The target is a PHP-associated protein from Candidatus Micrarchaeota, possibly a single domain of it.

Target sequence: MKIDFHIHTKYSPDSLTQPRDLAAKAKKLGIIPTVTDHNSIEAHNEMRSLGADFIPGEEISTDKGDLVALHINERIPKRIPFLEAIDNIHEQGGIAYLPHMYDHARSGAHVSDDEAKKVDVIEVFNARCLNPNFNHLAESFASRNKMLKAVGSDSHFLFEFGYNYNEFPDFDFNDPKALLKALKKVKFVTKKGPIYARGTTRFIYMGKKLLKII

Starting minibinder sequence: SKREILRKLRQLDPEVKQQIRDFFKEIEKVARESDDDDDDDDDKKDIMMMRKMVKLMKKMKRLIKKIMRKLAS

Computed backbone of the complex, before any changes:
Amino acid sequence: MKIDFHIHTKYSPDSLTQPRDLAAKAKKLGIIPTVTDHNSIEAHNEMRSLGADFIPGEEISTDKGDLVALHINERIPKRIPFLEAIDNIHEQGGIAYLPHMYDHARSGAHVSDDEAKKVDVIEVFNARCLNPNFNHLAESFASRNKMLKAVGSDSHFLFEFGYNYNEFPDFDFNDPKALLKALKKVKFVTKKGPIYARGTTRFIYMGKKLLKII
Amino acid sequence: SKREILRKLRQLDPEVKQQIRDFFKEIEKVARESDDDDDDDDDKKDIMMMRKMVKLMKKMKRLIKKIMRKLAS
């Protein structure tokens, strides 16, 4: 079983990926997508109406930076305290996932080690980290603190999907407790993303913002 | 003022709006071409993709400069 835990769709301000196209590519490649749009769960209903296999998630902008939720059904408010966001995730039976924790220029959370240890899973490889030392530091943090590890593409374009995923023995991916257990036997497939993808998403963000004003 | 800037942005030429929409359509087309051609050498696709995306970013940069000149007038 193959899962990518960090993906954006057109419901993020910096992505144009259509849920229909994500669902089709995911089925073709046999990789289960986790839909983690910035401060939105709008893609979830569209993915369900397509009959797609997916994990419902969200990338939340907390008061200290980004936090990913896996297996949530209700949107979590942005700009709330980091620890409160973790509590809200757990209240839904979800998994708190700390993305690109040392890449602060991309909103990696400014949290203490004690706060970071409150999450369930550390993203030890994010394909959009230009500085590979940020991935090495996240791996070292997770190892030192005996925390569960995962990888994500941080896909904003459909071409970024398919090269970064977590590989497991088969389990029920719809069960958050089974997912946490499966992460103890995970293998990673990783490939650093193309440098031009980050620059292009900035222009998408600006274009979407301008169209909303005009 | 902040309100004056917003008013100028709202009065931007419909051609500018269409150029932004065309930029999005071209990006989606390029992204789909990478997925559709496939089973070939991934490094060859990455280089072709890079060239197309750099070209599109240059187009958007010129559009932003055009917008900024209109805001300054």

All structures and effects described here come from computation, and none is measured by experiment.

The first mutant, p.Ile27Val, is predicted to diminish binding. In the parent sequence, Ile27 of the binder's second helix rests against target Leu16 and Phe157; with valine, the complex cannot be modelled reliably. Valine is one carbon shorter and may fall short of these hydrophobic partners. The starting design remains the parent sequence.

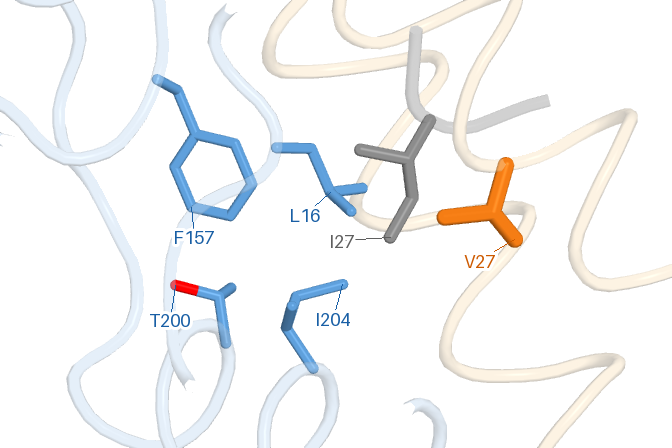
The p.Ile27Val swap near target Leu16 and Phe157, with the old side chain in gray, the new one in orange and target residues in blue. Dashes in these pictures mark polar contacts in a single prediction; only those that persist from model to model count as bonds in the text.

On the same helix, p.Phe24Tyr is also predicted to diminish binding. Binder Phe24 nestles among target Leu16, Ile204, Gly207, Lys208 and Leu211, whereas the mutant has no dependable placement. Tyrosine adds only a hydroxyl, but a snug, largely nonpolar site probably offers it neither room nor a hydrogen-bond partner. The swap is dropped.

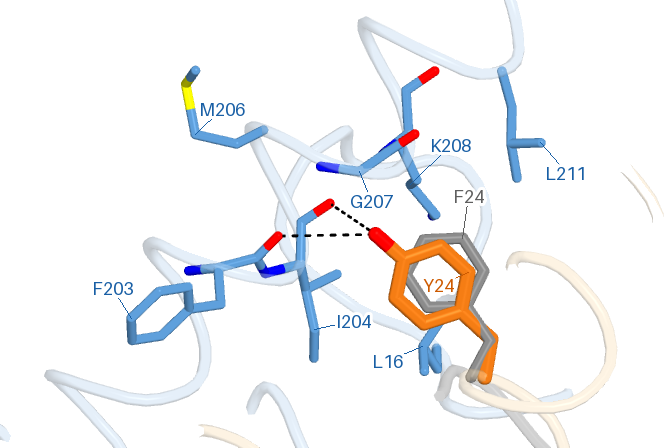
The p.Phe24Tyr swap amid target Leu16, Ile204, Gly207, Lys208 and Leu211.

With p.Val54Phe, predicted binding is essentially unchanged. Val54, on the binder's third helix, has no consistent partner, while the larger ring reaches target Tyr196, Ala197 and Thr200. Elsewhere, binder Leu9 loses target Ile213. Added contact need not mean a net gain, and valine stays.

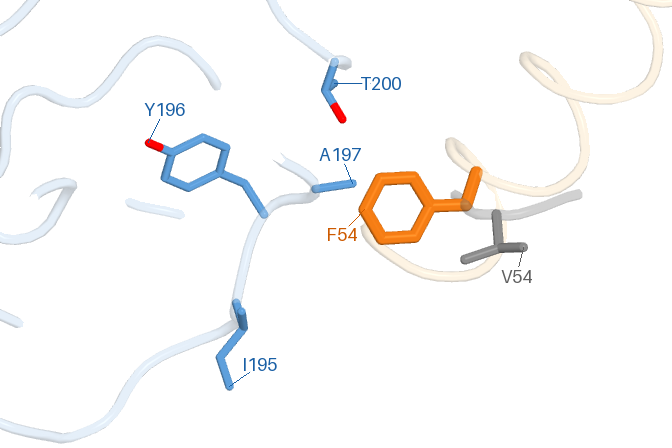
The p.Val54Phe swap beside target Tyr196, Ala197 and Thr200.

Farther along the third helix, p.Lys61Ala is predicted to boost binding. Lysine only grazes target Phe203, whereas alanine settles against it, although binder Arg10 loses target Ile213. A small, helix-favoring methyl group plausibly suits an aromatic neighbor better than a long, charged chain does. This mutant becomes the parent sequence.

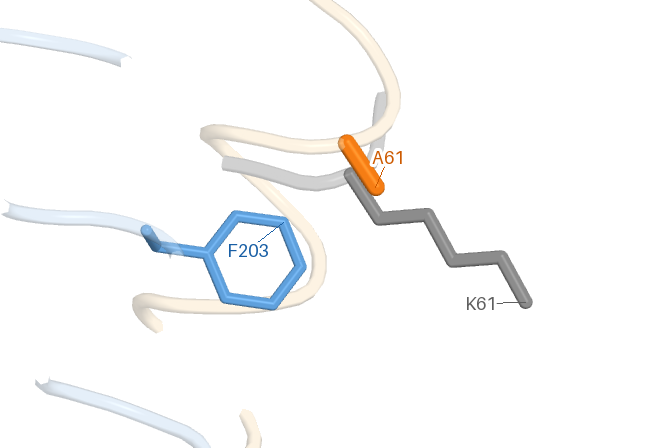
The p.Lys61Ala swap next to target Phe203.

Made in this new background, p.Val54Phe is predicted to diminish binding. Valine still has no regular partner, but the phenylalanine mutant now lacks a trustworthy binding mode. The contacts do not explain the difference, which suggests that the swap's effect depends on the surrounding sequence. It is not kept.

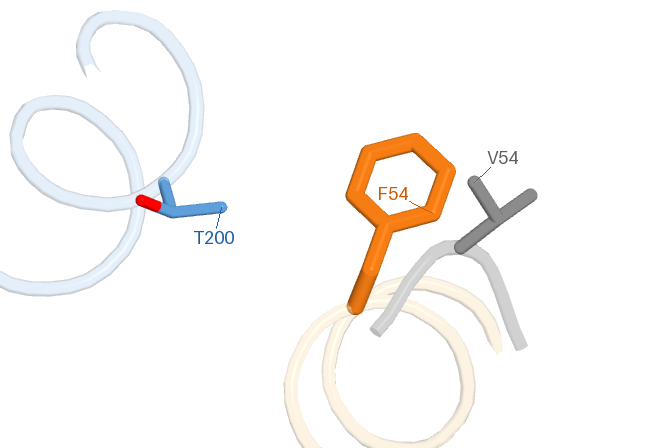
The p.Val54Phe swap near target Thr200.

The double mutant p.Asp35Met with p.Asp38Trp is predicted to diminish binding sharply. Both positions lie in the binder's acidic loop, where Asp35 forms a salt bridge with target Lys25 and Asp38 has no lasting contact. No reliable complex emerges. Trading two negative charges for hydrophobic groups probably suits this lysine-bearing surface poorly, though neither swap can be blamed individually. Both are discarded.

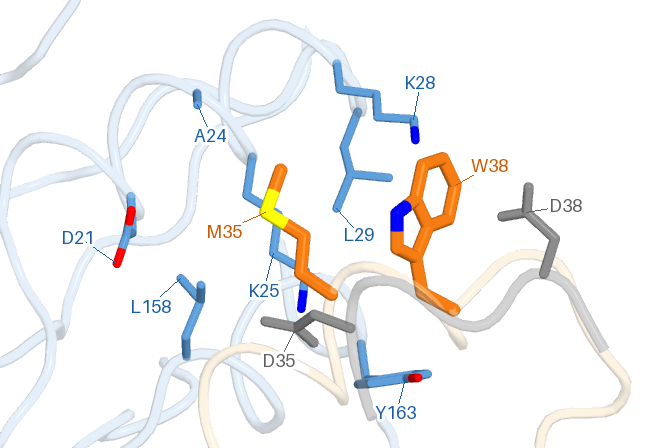
The p.Asp35Met and p.Asp38Trp swaps, with target Asp21, Lys25, Lys28 and Leu158.

Combining p.Lys17Phe with p.Ile27Val, both on the second helix, is predicted to diminish binding greatly. In the parent sequence, Lys17 lies against target Leu211 and Ile214 and hydrogen-bonds to the latter's backbone, while Ile27 meets target Leu16, Phe157 and Thr200. The mutant cannot be placed with confidence. Phenylalanine cannot donate that hydrogen bond, but the valine swap was already unfavorable alone, so the ring's share is uncertain. Neither is retained.

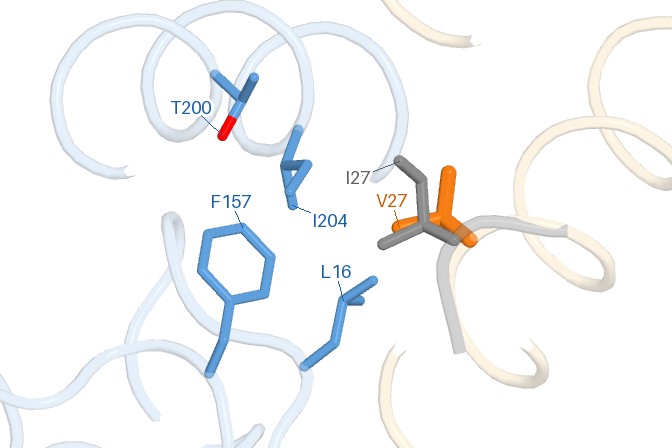
The p.Ile27Val swap, with target Leu16, Phe157, Thr200 and Ile204.

For p.Met60Trp, on the third helix, the prediction is diminished binding. Both side chains touch target Phe203, so the extra bulk finds no new partner. Elsewhere, binder Leu6, Leu9 and Ile20 gain target Ile213, Leu210 and Ile214, respectively. Binder Lys17 loses target Leu211 and its hydrogen bond to Ile214, and binder Ile20 leaves target Gly207. The rigid indole may fit less comfortably than flexible methionine, which stays.

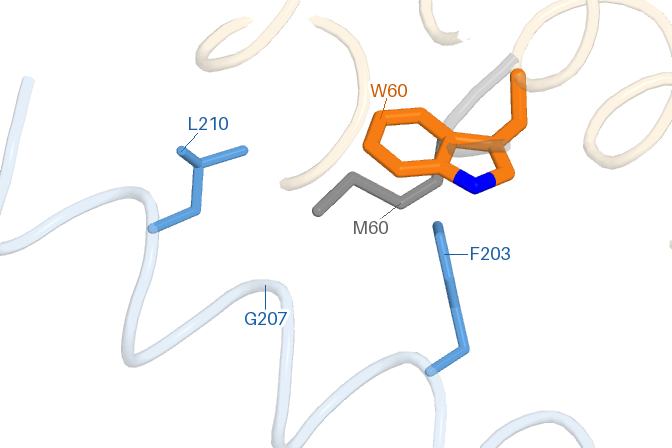
The p.Met60Trp swap near target Phe203, Gly207 and Leu210.

Together, p.Glu33Pro and p.Asp42Glu are predicted to boost binding substantially. Neither original residue holds a steady contact. Pro33, in the binder's loop, now lies against target Asp21 and Leu158, and Glu42, on the third helix, forms a salt bridge with target Lys28. Proline may stiffen the loop, while glutamate's extra carbon may bring its charge within reach of the lysine.

The binder also shifts on the target. Its residues Leu6, Leu9, Lys17 and Ile20 change partners just as they do in the Trp60 mutant, so those changes alone are unlikely to explain the gain. The credit belongs to the two swaps jointly, and both enter the parent sequence.

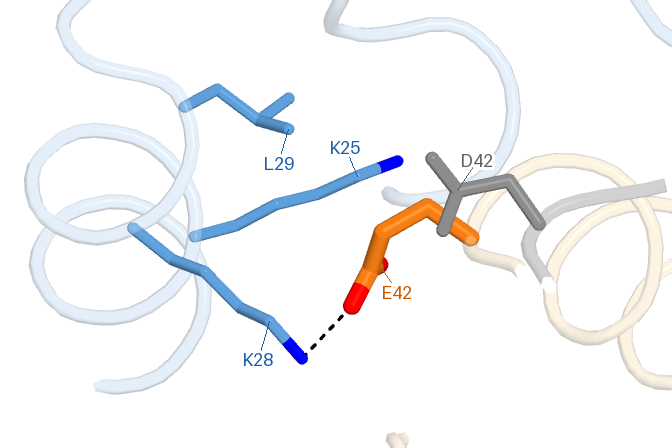
The p.Asp42Glu swap near target Lys25, Lys28 and Leu29, with the old binder laid onto the new pose.

Predicted binding holds level with p.Ile67Val. Neither side chain at this third-helix position engages the target consistently, so shortening it probably costs the interface little, unlike the same swap at position 27. The parent sequence is unchanged.

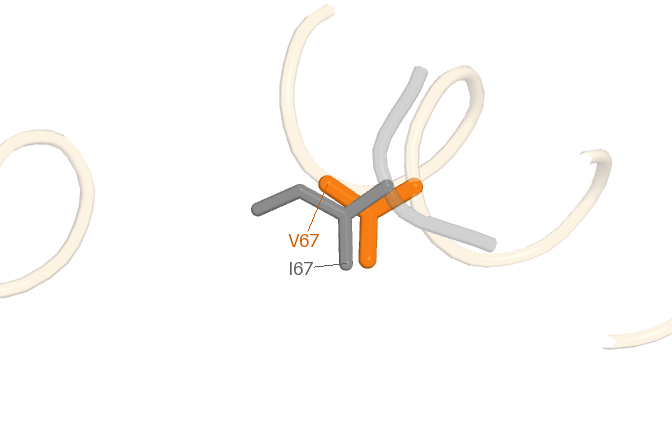
The p.Ile67Val swap, with no target residue close enough to be drawn.

In the first helix, p.Leu6Ile leaves predicted binding about the same. Both isomers touch target Ile213, and binder Ala61 picks up a contact with target Phe203. Either hydrophobic shape seems adequate at position 6, and leucine stays.

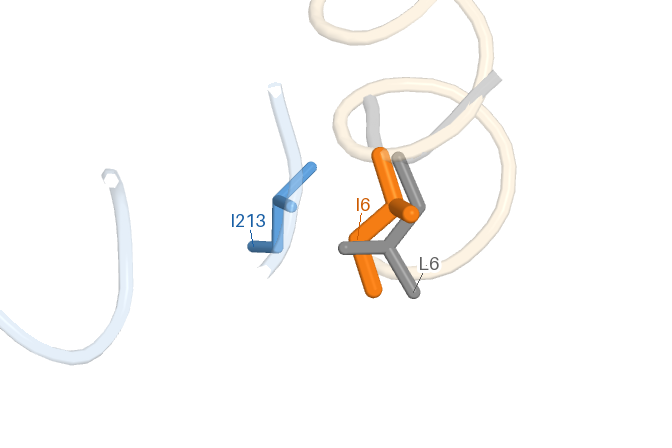
The p.Leu6Ile swap beside target Ile213.

The mutant carrying p.Phe24Ile and p.Glu28Asp is predicted to diminish binding. Of the phenylalanine's partners, isoleucine keeps only target Gly207, giving up Leu16, Ile204, Lys208 and Leu211. One helical turn away, Asp28 touches target Leu16, which Glu28 only brushes. Binder Lys17, Phe23 and Ile27 gain contacts, but the first helix loses its hold on target Ile213, and binder Lys17 leaves target Ile214. An underfilled site at position 24 is the likeliest cause, though the swaps are not separated. Both are dropped.

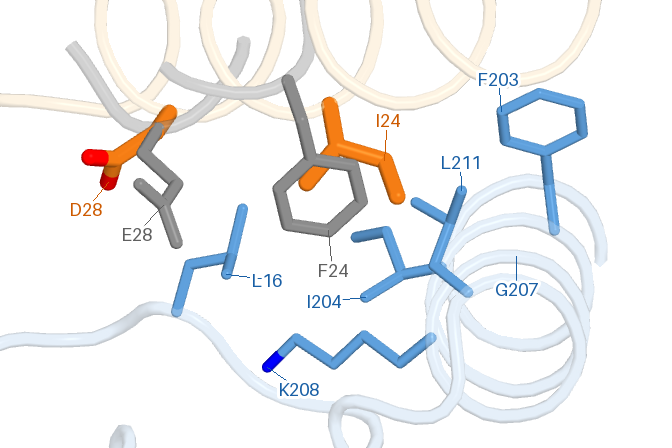
The p.Phe24Ile and p.Glu28Asp swaps, with target Leu16, Ile204, Gly207, Lys208 and Leu211.

Pairing p.Leu6Ile with p.Asp43Glu makes little difference to predicted binding. Position 6 keeps its contact with target Ile213. On the third helix, Asp43 hydrogen-bonds to target Tyr163; glutamate still touches that ring but exchanges the bond for a salt bridge with target Lys191. The trade may simply be an even one, and the parent sequence stands.

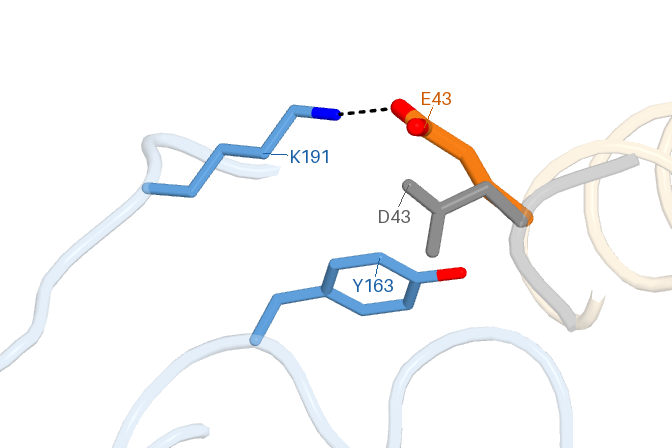
The p.Asp43Glu swap near target Tyr163 and Lys191.

Alone, p.Asp43Glu is likewise predicted to be neutral. Glutamate stays against target Tyr163, this time with neither the hydrogen bond nor the salt bridge. Neither interaction therefore appears decisive, and aspartate remains.

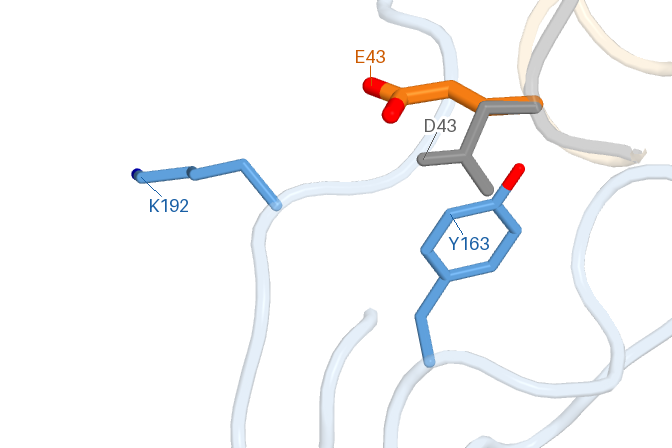
The p.Asp43Glu swap near target Tyr163 and Lys192.

Back on the second helix, p.Phe23Ala is predicted to boost binding. Although Phe23 touches target Phe203 in the starting design, it has no stable partner in the current parent sequence, and alanine has none either. The only gain is between binder Met53 and target Thr200. Removing an idle ring may let the helices settle better, but the contacts do not establish a cause. This mutant becomes the parent sequence.

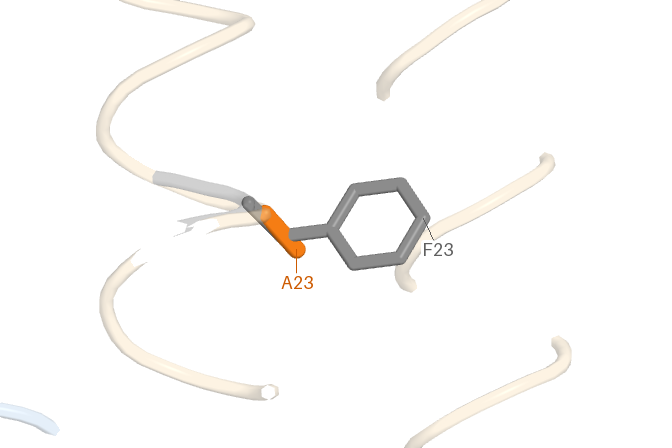
The p.Phe23Ala swap, with no target residue near enough to be shown.

No appreciable change in binding is predicted for p.Asp43Ser. Aspartate's hydrogen bond to target Tyr163 gives way to a glancing contact from serine. As with glutamate, the bond seems dispensable, and here so does the negative charge. The swap is not adopted.

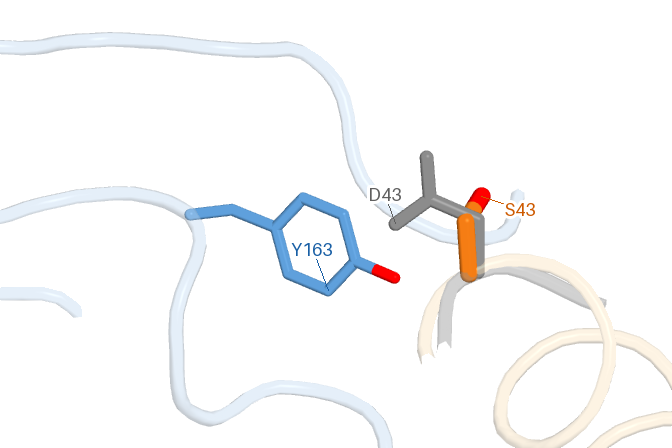
The p.Asp43Ser swap beside target Tyr163.

With p.Lys52Arg and p.Val54Phe together on the third helix, predicted binding stays much as it is. Position 52 has no regular partner with either basic residue. Val54 skims target Tyr196 and Thr200, whereas phenylalanine leans on Thr200. Meanwhile binder Met53 loses target Thr200 and binder Met57 loses target Ile204, so the ring may redistribute contact more than add to it. Neither swap is kept.

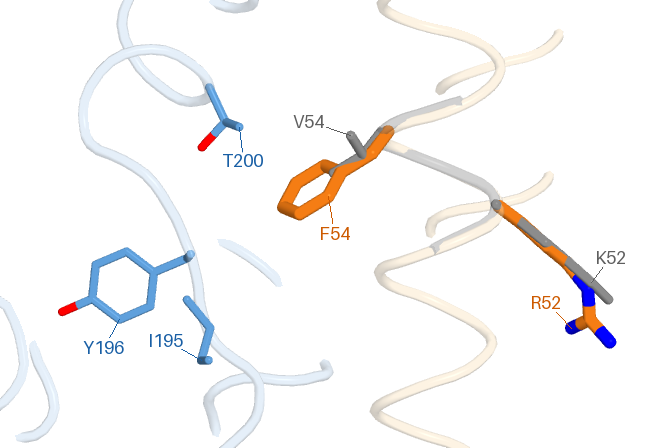
The p.Val54Phe and p.Lys52Arg swaps, with target Ile195, Tyr196 and Thr200.

The best design overall carries p.Phe23Ala, p.Glu33Pro, p.Asp42Glu and p.Lys61Ala. Its interface is modelled with confidence, and it is predicted to bind far better than the starting design.

Final sequence: SKREILRKLRQLDPEVKQQIRDAFKEIEKVARPSDDDDDDDEDKKDIMMMRKMVKLMKKMARLIKKIMRKLAS

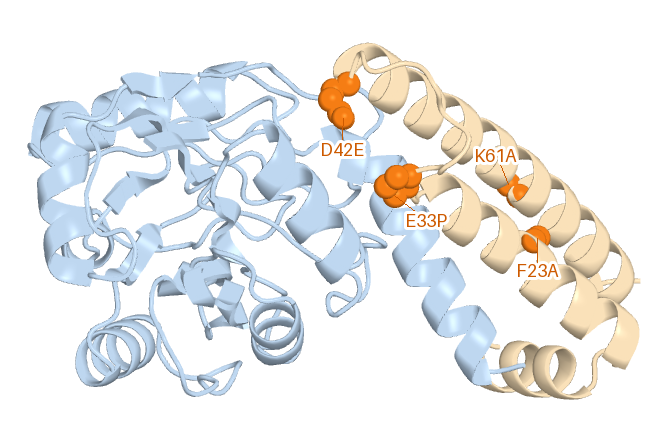
The final complex, with the target in pale blue, the binder in pale orange and the side chains that differ from the start as orange spheres.

For this target, the predictions favor broad hydrophobic coverage of the helix running from Thr200 to Ile213 and of the nearby Leu16, Phe157 and Phe159. Binder Phe24 is central, with a plain aromatic ring preferred among target Leu16, Ile204, Gly207, Lys208 and Leu211. Binder methionines 49, 50, 53, 57 and 60 supply flexible nonpolar contact from target Phe159 across to Phe203, while binder Leu9, Ile20 and Ile64 meet target Leu210. Isoleucine is preferred to valine at position 27 in earlier backgrounds, although it has no steady contact in the final model.

At the polar edge, the predictions favor complementary charges: binder Arg32 with target Asp21, binder Glu42 with target Lys28, and binder Asp46 with target Lys25. Of these, only Glu42 is tested, and only together with Pro33 in the loop. Alanine is favored over the larger originals at binder positions 23 and 61, while positions 6, 43, 52 and 67 tolerate the swaps tried.

The predictions argue against adding a hydroxyl at position 24 or shrinking its side chain, placing tryptophan at 60, and making loop positions 35 and 38 both hydrophobic. Phenylalanine at 54 brings no predicted gain in any background tried, so fit and charge appear to count for more than added bulk.